Scientist: The target is a GNAT family N-acetyltransferase from Gammaproteobacteria: MVVLREMRQEEYPAYCQYFVDDYSQEIAKNYGHSLDVSIELAKKDLHRCFPNGLEGNEHSLLCIDAEINGELKLVGYLWHSINVSDKSTFIYDFFVSSEYRGFGFGTQSISVLEAQLQTIGISQIKLRVAYHNERALKLYRDVGFEITGFNMSKKISG

The starting minibinder is: MLTAKVEDNRLYIEFDDGDVLAWVDLDNPDDPTFDGLDGVESAVLEFDEEDESFTLTMFYKDA

Computed backbone of the complex, before any changes:
């Protein structure tokens, strides 16, 4: 069982350190910048989204708690921002700590988020999906996933 | 972060740890499966050539 809750002020510095460390590695790999430059770019992006920390902004920075041995433990983070006009939310960062991976907490977190958002009329969840190499991109083009706006029915398992 | 990979004639969308969020059989690319997400009515996976990234949009039935 997973619970999504607002991040506490005392948890924010640890999140920021995690985010900068993780995102700077991605920047360095993808754009060839030095690690020092990549760290500064990551900090700049974080500050742009949270200029006053957790106070007074439209971004929602959630902690993921999971029940382990009858006790809720912090297992990860979920950062999203709601667009009321198109009834959607966009997930900017979604993380489950390595020691808690493999338990399905990622899927459970999305399910809990959907249930919370449904109560306020949000009906779309958007996420960025990375690709590692040209093969994944070439497959997308060859298979024809480039058609936008196609709604596909959810496949019902067995 | 989610990643897309191809394995055994399927496209998987996975969390960083390899847990599967969704997959689609490449012989039936319009019919994805979402494991454990009962509310998803439809989904679109789009690639933006200018941003060089994929966006997954999941649509829920109370839209």
């Amino acid at each position: 069982m997973v619970v999504l809750r607002e991040m506490r002020q005392e948890e924010y510095p640890a999140y920021c350190q995690y985010f900068v460390d993780d995102y700077s590695q991605e920047i360095a790999k993808n754009y060839g910048h030095s690690l020092d430059v990549s760290i500064e770019l990551a900090k700049k992006d974080l500050h742009r989204c949270f200029p006053n920390g957790l106070e007074g902004n439209e971004h929602s920075l959630l902690c993921i708690d999971a029940e382990i041995n009858g006790e809720l433990k912090l297992v990860g983070y979920l950062w999203h921002s709601i667009n009321v006009s198109d009834k959607s939310t966009f997930i900017y960062d979604f993380f489950v700590s390595s020691e808690y991976r493999g338990f399905g907490f990622g899927t459970q977190s999305i399910s809990v988020l959907e249930a919370q958002l449904q109560t306020i009329g949000i009906s779309q969840i958007k996420l960025r999906v990375a690709y590692h190499n040209e093969r994944a991109l070439k497959l997308y083009r060859d298979v024809g996933f480039e058609i936008t706006g196609f709604n596909m029915s959810k496949k019902i398992s067995g | 972060m989610l990643t897309a990979k191809v394995e055994d004639n399927r496209l998987y969308i996975e969390f960083d740890d390899g847990d599967v969020l969704a997959w689609v059989d490449l012989d039936n690319p319009d019919d994805p499966t979402f494991d454990g997400l009962d509310g998803v009515e439809s989904a679109v996976l789009e690639f933006d050539e200018e941003d060089e990234s994929f966006t997954l949009t999941m649509f829920y039935k109370d839209a």

Colleague: Every structure and binding outcome we discuss is computed, not measured.

Scientist: The first round mutates the binder with L2V and A63I. Loop residue Leu2 packs against target Leu127 and Val129, while Ala63 has no steady contact. Is predicted binding tightened or loosened?

Colleague: Greatly loosened, by the look of it. No reliable pose emerges. Valine may be too short for that hydrophobic patch, though either mutation could be responsible.

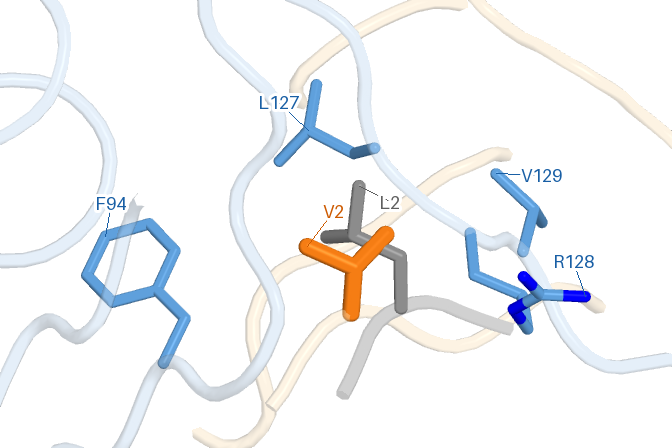
L2V overlaid on the parent's pose near target Leu127 and Val129, with the old side chain gray, the new orange and target residues blue. Dashes in these pictures mark polar contacts in a single prediction; the text follows the consensus of the predictions, so the two can differ.

Scientist: Loop residue Pro29 rests on target Phe145. Is P29V an improvement?

Colleague: No, it's predicted to be a big step backward, with no dependable pose. Proline's rigid ring may hold this loop in shape.

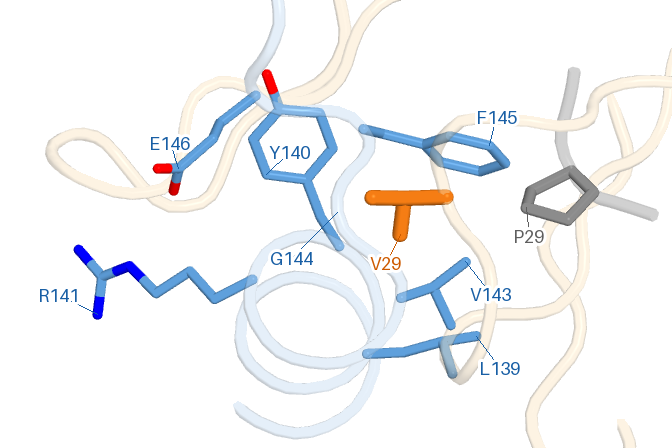
P29V overlaid on the parent's pose near target Phe145.

Scientist: Loop residue Leu26 contacts target Leu139, while strand residue Val44 has no steady partner. Do L26W and V44I hurt?

Colleague: Yes, predicted binding suffers badly, and the binder's placement becomes uncertain. Tryptophan may be too bulky there, but the mutations aren't separated.

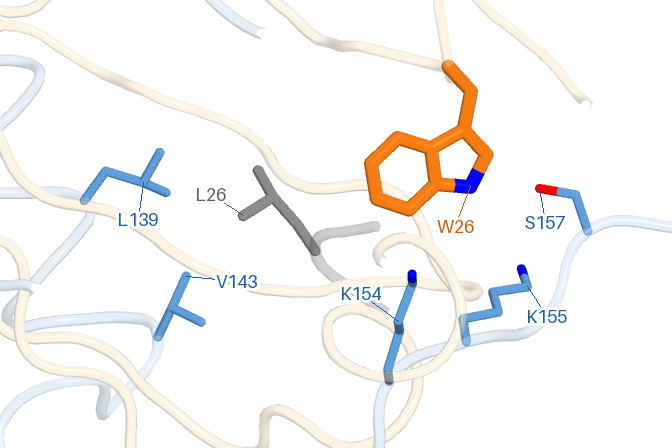
L26W overlaid on the parent's pose near target Leu139 and Val143.

Scientist: Back to Leu2, against target Leu127 and Val129. What's expected of L2F?

Colleague: Likely improved binding, so this becomes the parent. Phe2 keeps those contacts and the backbone hydrogen bond to target Ala130, adding target Phe94 and Ile110. The larger ring seems to fill the hydrophobic patch better, although binder Asp19 and Leu21 lose contacts.

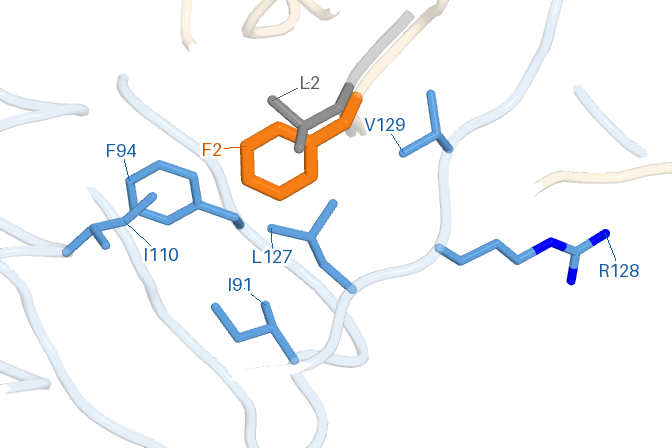
L2F among target Phe94, Ile110, Leu127 and Val129.

Scientist: Strand residues Asp35 and Val44 only graze target Thr107 and Met152, respectively. How would D35E with V44K change the interaction?

Colleague: It would strengthen it, the prediction says, and both carry forward. Glu35 still grazes target Thr107, and Lys44 brushes target Phe150. Elsewhere, binder Asp51 gains a salt bridge to target Arg128, so the benefit may be indirect.

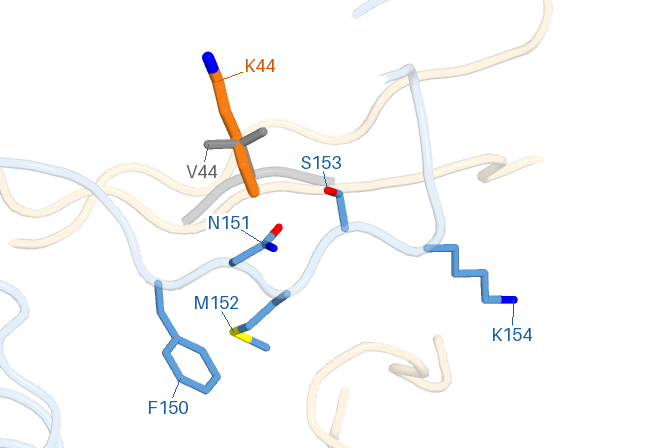
V44K near target Phe150 and Met152.

Scientist: On the binder's strands, Val6 packs against target Arg135, Ala136 and Leu139, and Ala43 skims target Met152. Do V6S and A43G tighten or loosen binding?

Colleague: Seemingly neither, in the model, so the parent stays. Ser6 keeps only target Ala136, and Gly43 has no steady contact. The pose shifts, and new contacts, including a salt bridge from binder Asp51 to target Lys155, may compensate.

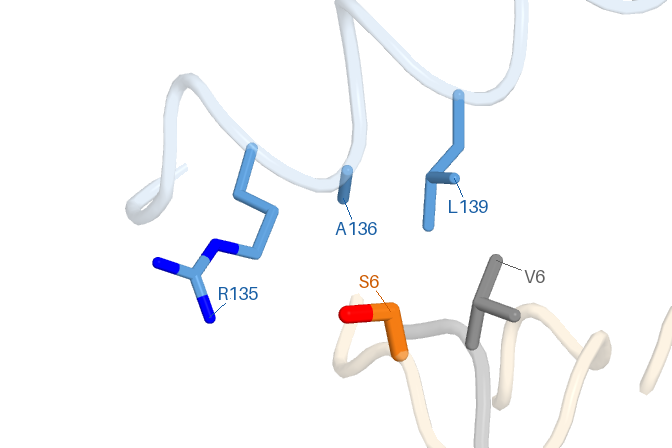
V6S beside target Arg135, Ala136 and Leu139.

Scientist: Loop residue Leu37 lies against the target helix at Thr107, Ile110 and Ser111. Strand residue Ser42 brushes target Lys155 and Ile156. Is L37F with S42Y an improvement?

Colleague: No, it's a large predicted setback. Phe37 keeps target Ile110 but trades the others for Glu114, while Tyr42 meets target Gly149. Either ring might disturb the fit.

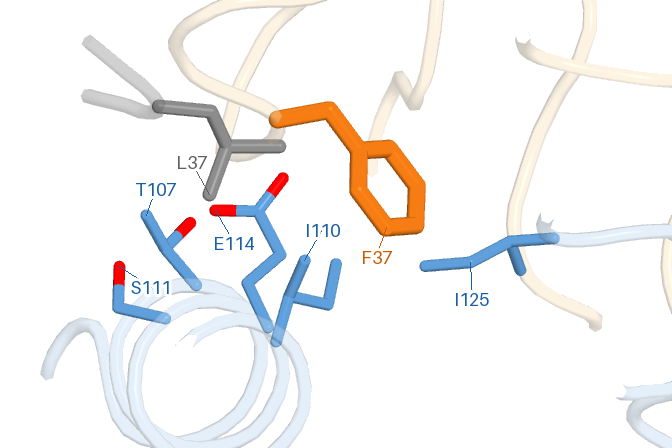
L37F beside target Thr107, Ile110, Ser111 and Glu114.

Scientist: Strand residue Glu7 has no steady contact, and loop residue Val20 grazes target Thr107. Do E7K and V20E hurt?

Colleague: Yes, they hurt predicted binding. Lys7 remains free and Glu20 still grazes target Thr107, so the contacts don't explain the loss.

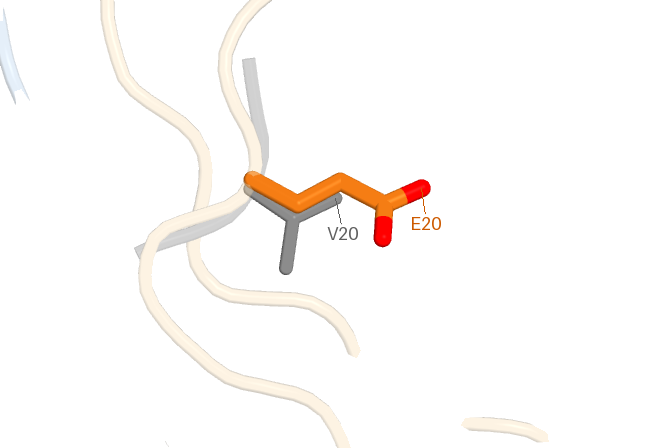
V20E, with no target residue close enough to draw.

Scientist: Strand residue Leu56 packs against target Leu127 and hydrogen-bonds to its backbone, while Lys44 brushes target Phe150. What's expected of K44R with L56A?

Colleague: Likely severely impaired binding, with no trustworthy pose. Alanine can keep a backbone bond but offers little hydrophobic packing. I suspect that more than the conservative arginine swap, though neither is tested alone.

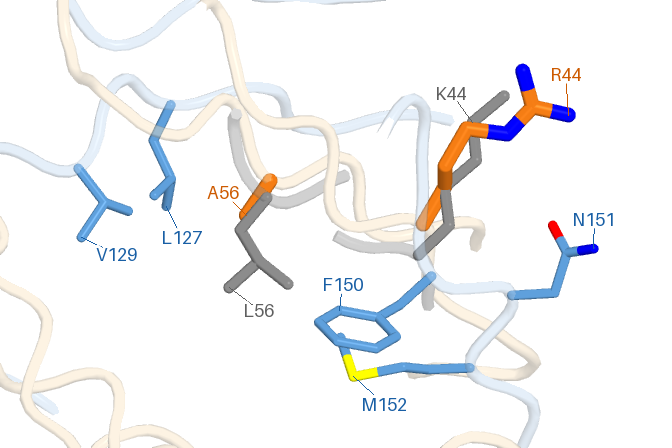
L56A and K44R near target Leu127, Val129 and Phe150.

Scientist: In this parent, Pro29 skims target Phe150 and Met152, and Ala43 also skims that methionine. How would P29Y with A43I change things?

Colleague: They would sharply weaken predicted binding, leaving no clear pose. Both replacements of Pro29 fare badly, consistent with a role in loop shape, although Ile43 could contribute here.

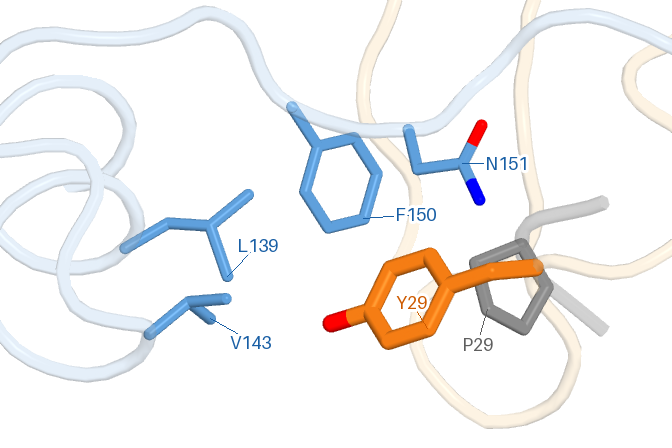
P29Y overlaid on the parent's pose near target Val143 and Phe150.

Scientist: Phe2 now packs against target Phe94, Leu127 and Val129. Does reverting with F2L tighten or loosen binding?

Colleague: It loosens it, going by the prediction. Leucine loses target Phe94, and binder Asp16 loses a salt bridge to target Arg101. This supports the idea that the ring's extra reach matters.

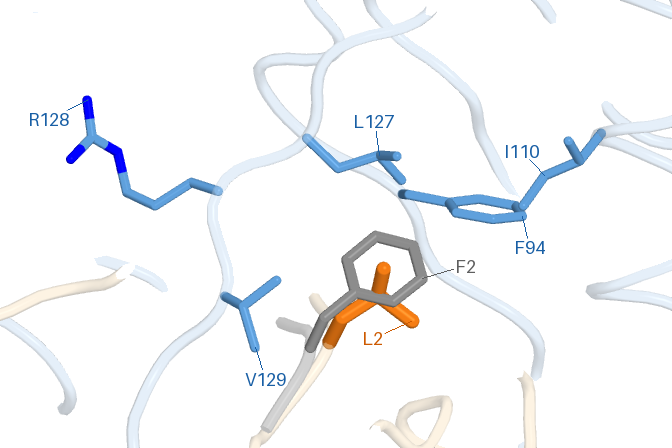
F2L beside target Phe94, Leu127 and Val129.

Scientist: Among the binder's strand residues, Leu11 has no steady contact and Phe47 rests on target Tyr140. Is L11W with F47W an improvement?

Colleague: No, it's predicted to be on par, so the parent stands. Trp11 reaches target Ala136 and Phe145, while Trp47 adds target Tyr131 and Leu137. The larger rings apparently fit, but the extra contacts bring no clear gain.

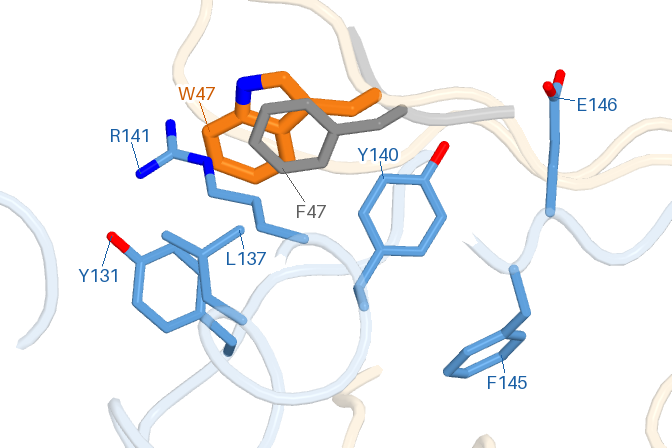
F47W among target Tyr131, Leu137 and Tyr140.

Scientist: Loop residue Asp19 grazes target Gly102 and Gly104, and Glu49, in another loop, has no steady partner. Do D19H and E49R hurt?

Colleague: Yes, predicted binding drops steeply, and no convincing pose remains. Losing two negative charges may be unfavorable near the target's arginines, but that's speculative.

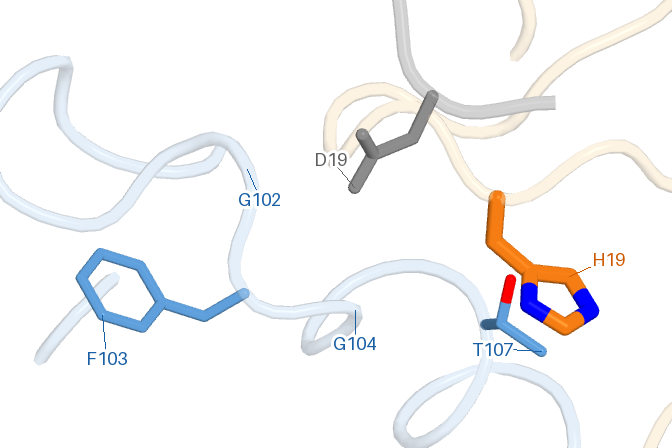
D19H overlaid on the parent's pose near target Gly102 and Gly104.

Scientist: Strand residue Ala4 makes a backbone hydrogen bond to target Ala130, and Ala43 skims target Met152. What's expected of A4E with A43G?

Colleague: Likely improved binding, giving a new parent. Glu4 packs against target Val129 and Tyr131 and hydrogen-bonds to target Tyr140, while Gly43 has no steady contact. The pose shifts, bringing binder Val6 and Leu11 onto that same Tyr140 and costing Phe2 its contacts with target Val129 and Ala130. Glutamate's length and polar tip plausibly suit the tyrosines, but glycine may contribute.

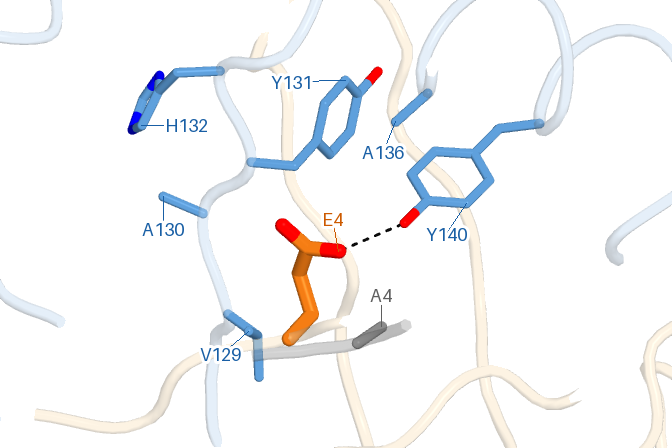
A4E among target Val129, Tyr131 and Tyr140.

Scientist: Strand residue Met58 packs against target Ile125 and bonds to its backbone. Leu21, on another strand, grazes target Leu127. How would L21I with M58R change the interaction?

Colleague: It would weaken it greatly, in the model, with no settled pose. Placing a charge against hydrophobic Ile125 is the likelier cause, though Ile21 isn't cleared.

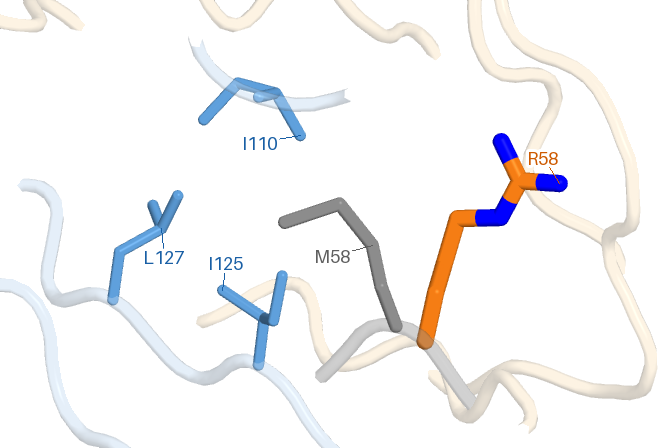
M58R overlaid on the parent's pose near target Ile110, Ile125 and Leu127.

Scientist: Strand residue Leu45 packs against target Phe145. Does L45S tighten or loosen binding?

Colleague: It looks much looser in the prediction. Ser45 has no steady contact, binder Leu11 loses target Phe145, and binder Glu4 and Val6 lose target Tyr140. Leucine probably supports this whole cluster, which small, polar serine cannot do.

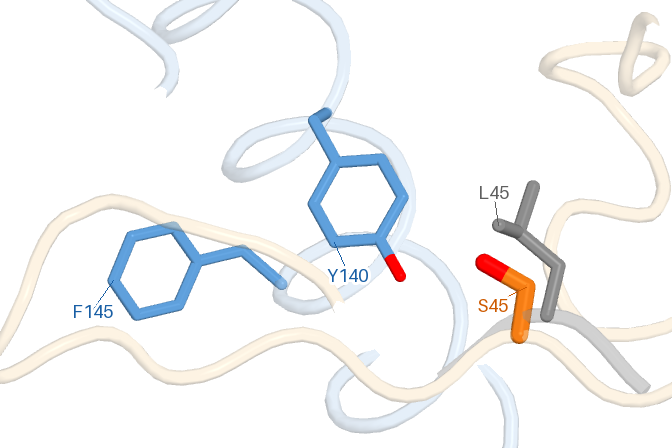
L45S near target Tyr140 and Phe145.

Scientist: Which design comes out best overall?

Colleague: The one carrying L2F, A4E, D35E, A43G and V44K, predicted to bind far better than the start: MFTEKVEDNRLYIEFDDGDVLAWVDLDNPDDPTFEGLDGVESGKLEFDEEDESFTLTMFYKDA

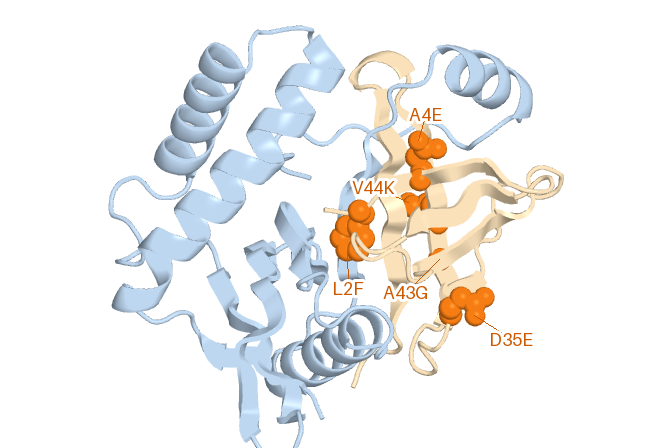
The final complex, with the target pale blue, the binder pale orange and mutated side chains as orange spheres.

Scientist: So what does this target want from a binder?

Colleague: The predictions favor a strand, binder residues 52 to 60, pairing backbone to backbone with the target from Ser123 to Tyr131, with hydrophobic side chains at Phe54, Leu56, Met58 and Tyr60. Binder Phe2 and Phe15 cover target Phe94, with the aromatic ring beating leucine at position 2, and Leu37 rests on the target helix at Ile110.

Around target Tyr140 and Phe145, the modelled interface uses hydrophobic binder Leu11, Leu45 and Phe47, plus a hydrogen bond from Glu4. Acidic binder Glu49 and Asp51 pair with target Arg141 and Arg128, respectively.

The predictions argue most directly against replacing Pro29 or putting a small polar residue at 45. Paired mutations also suggest avoiding a shorter side chain at 56, positive charge at 49 or 58, and large rings at 26 or 37.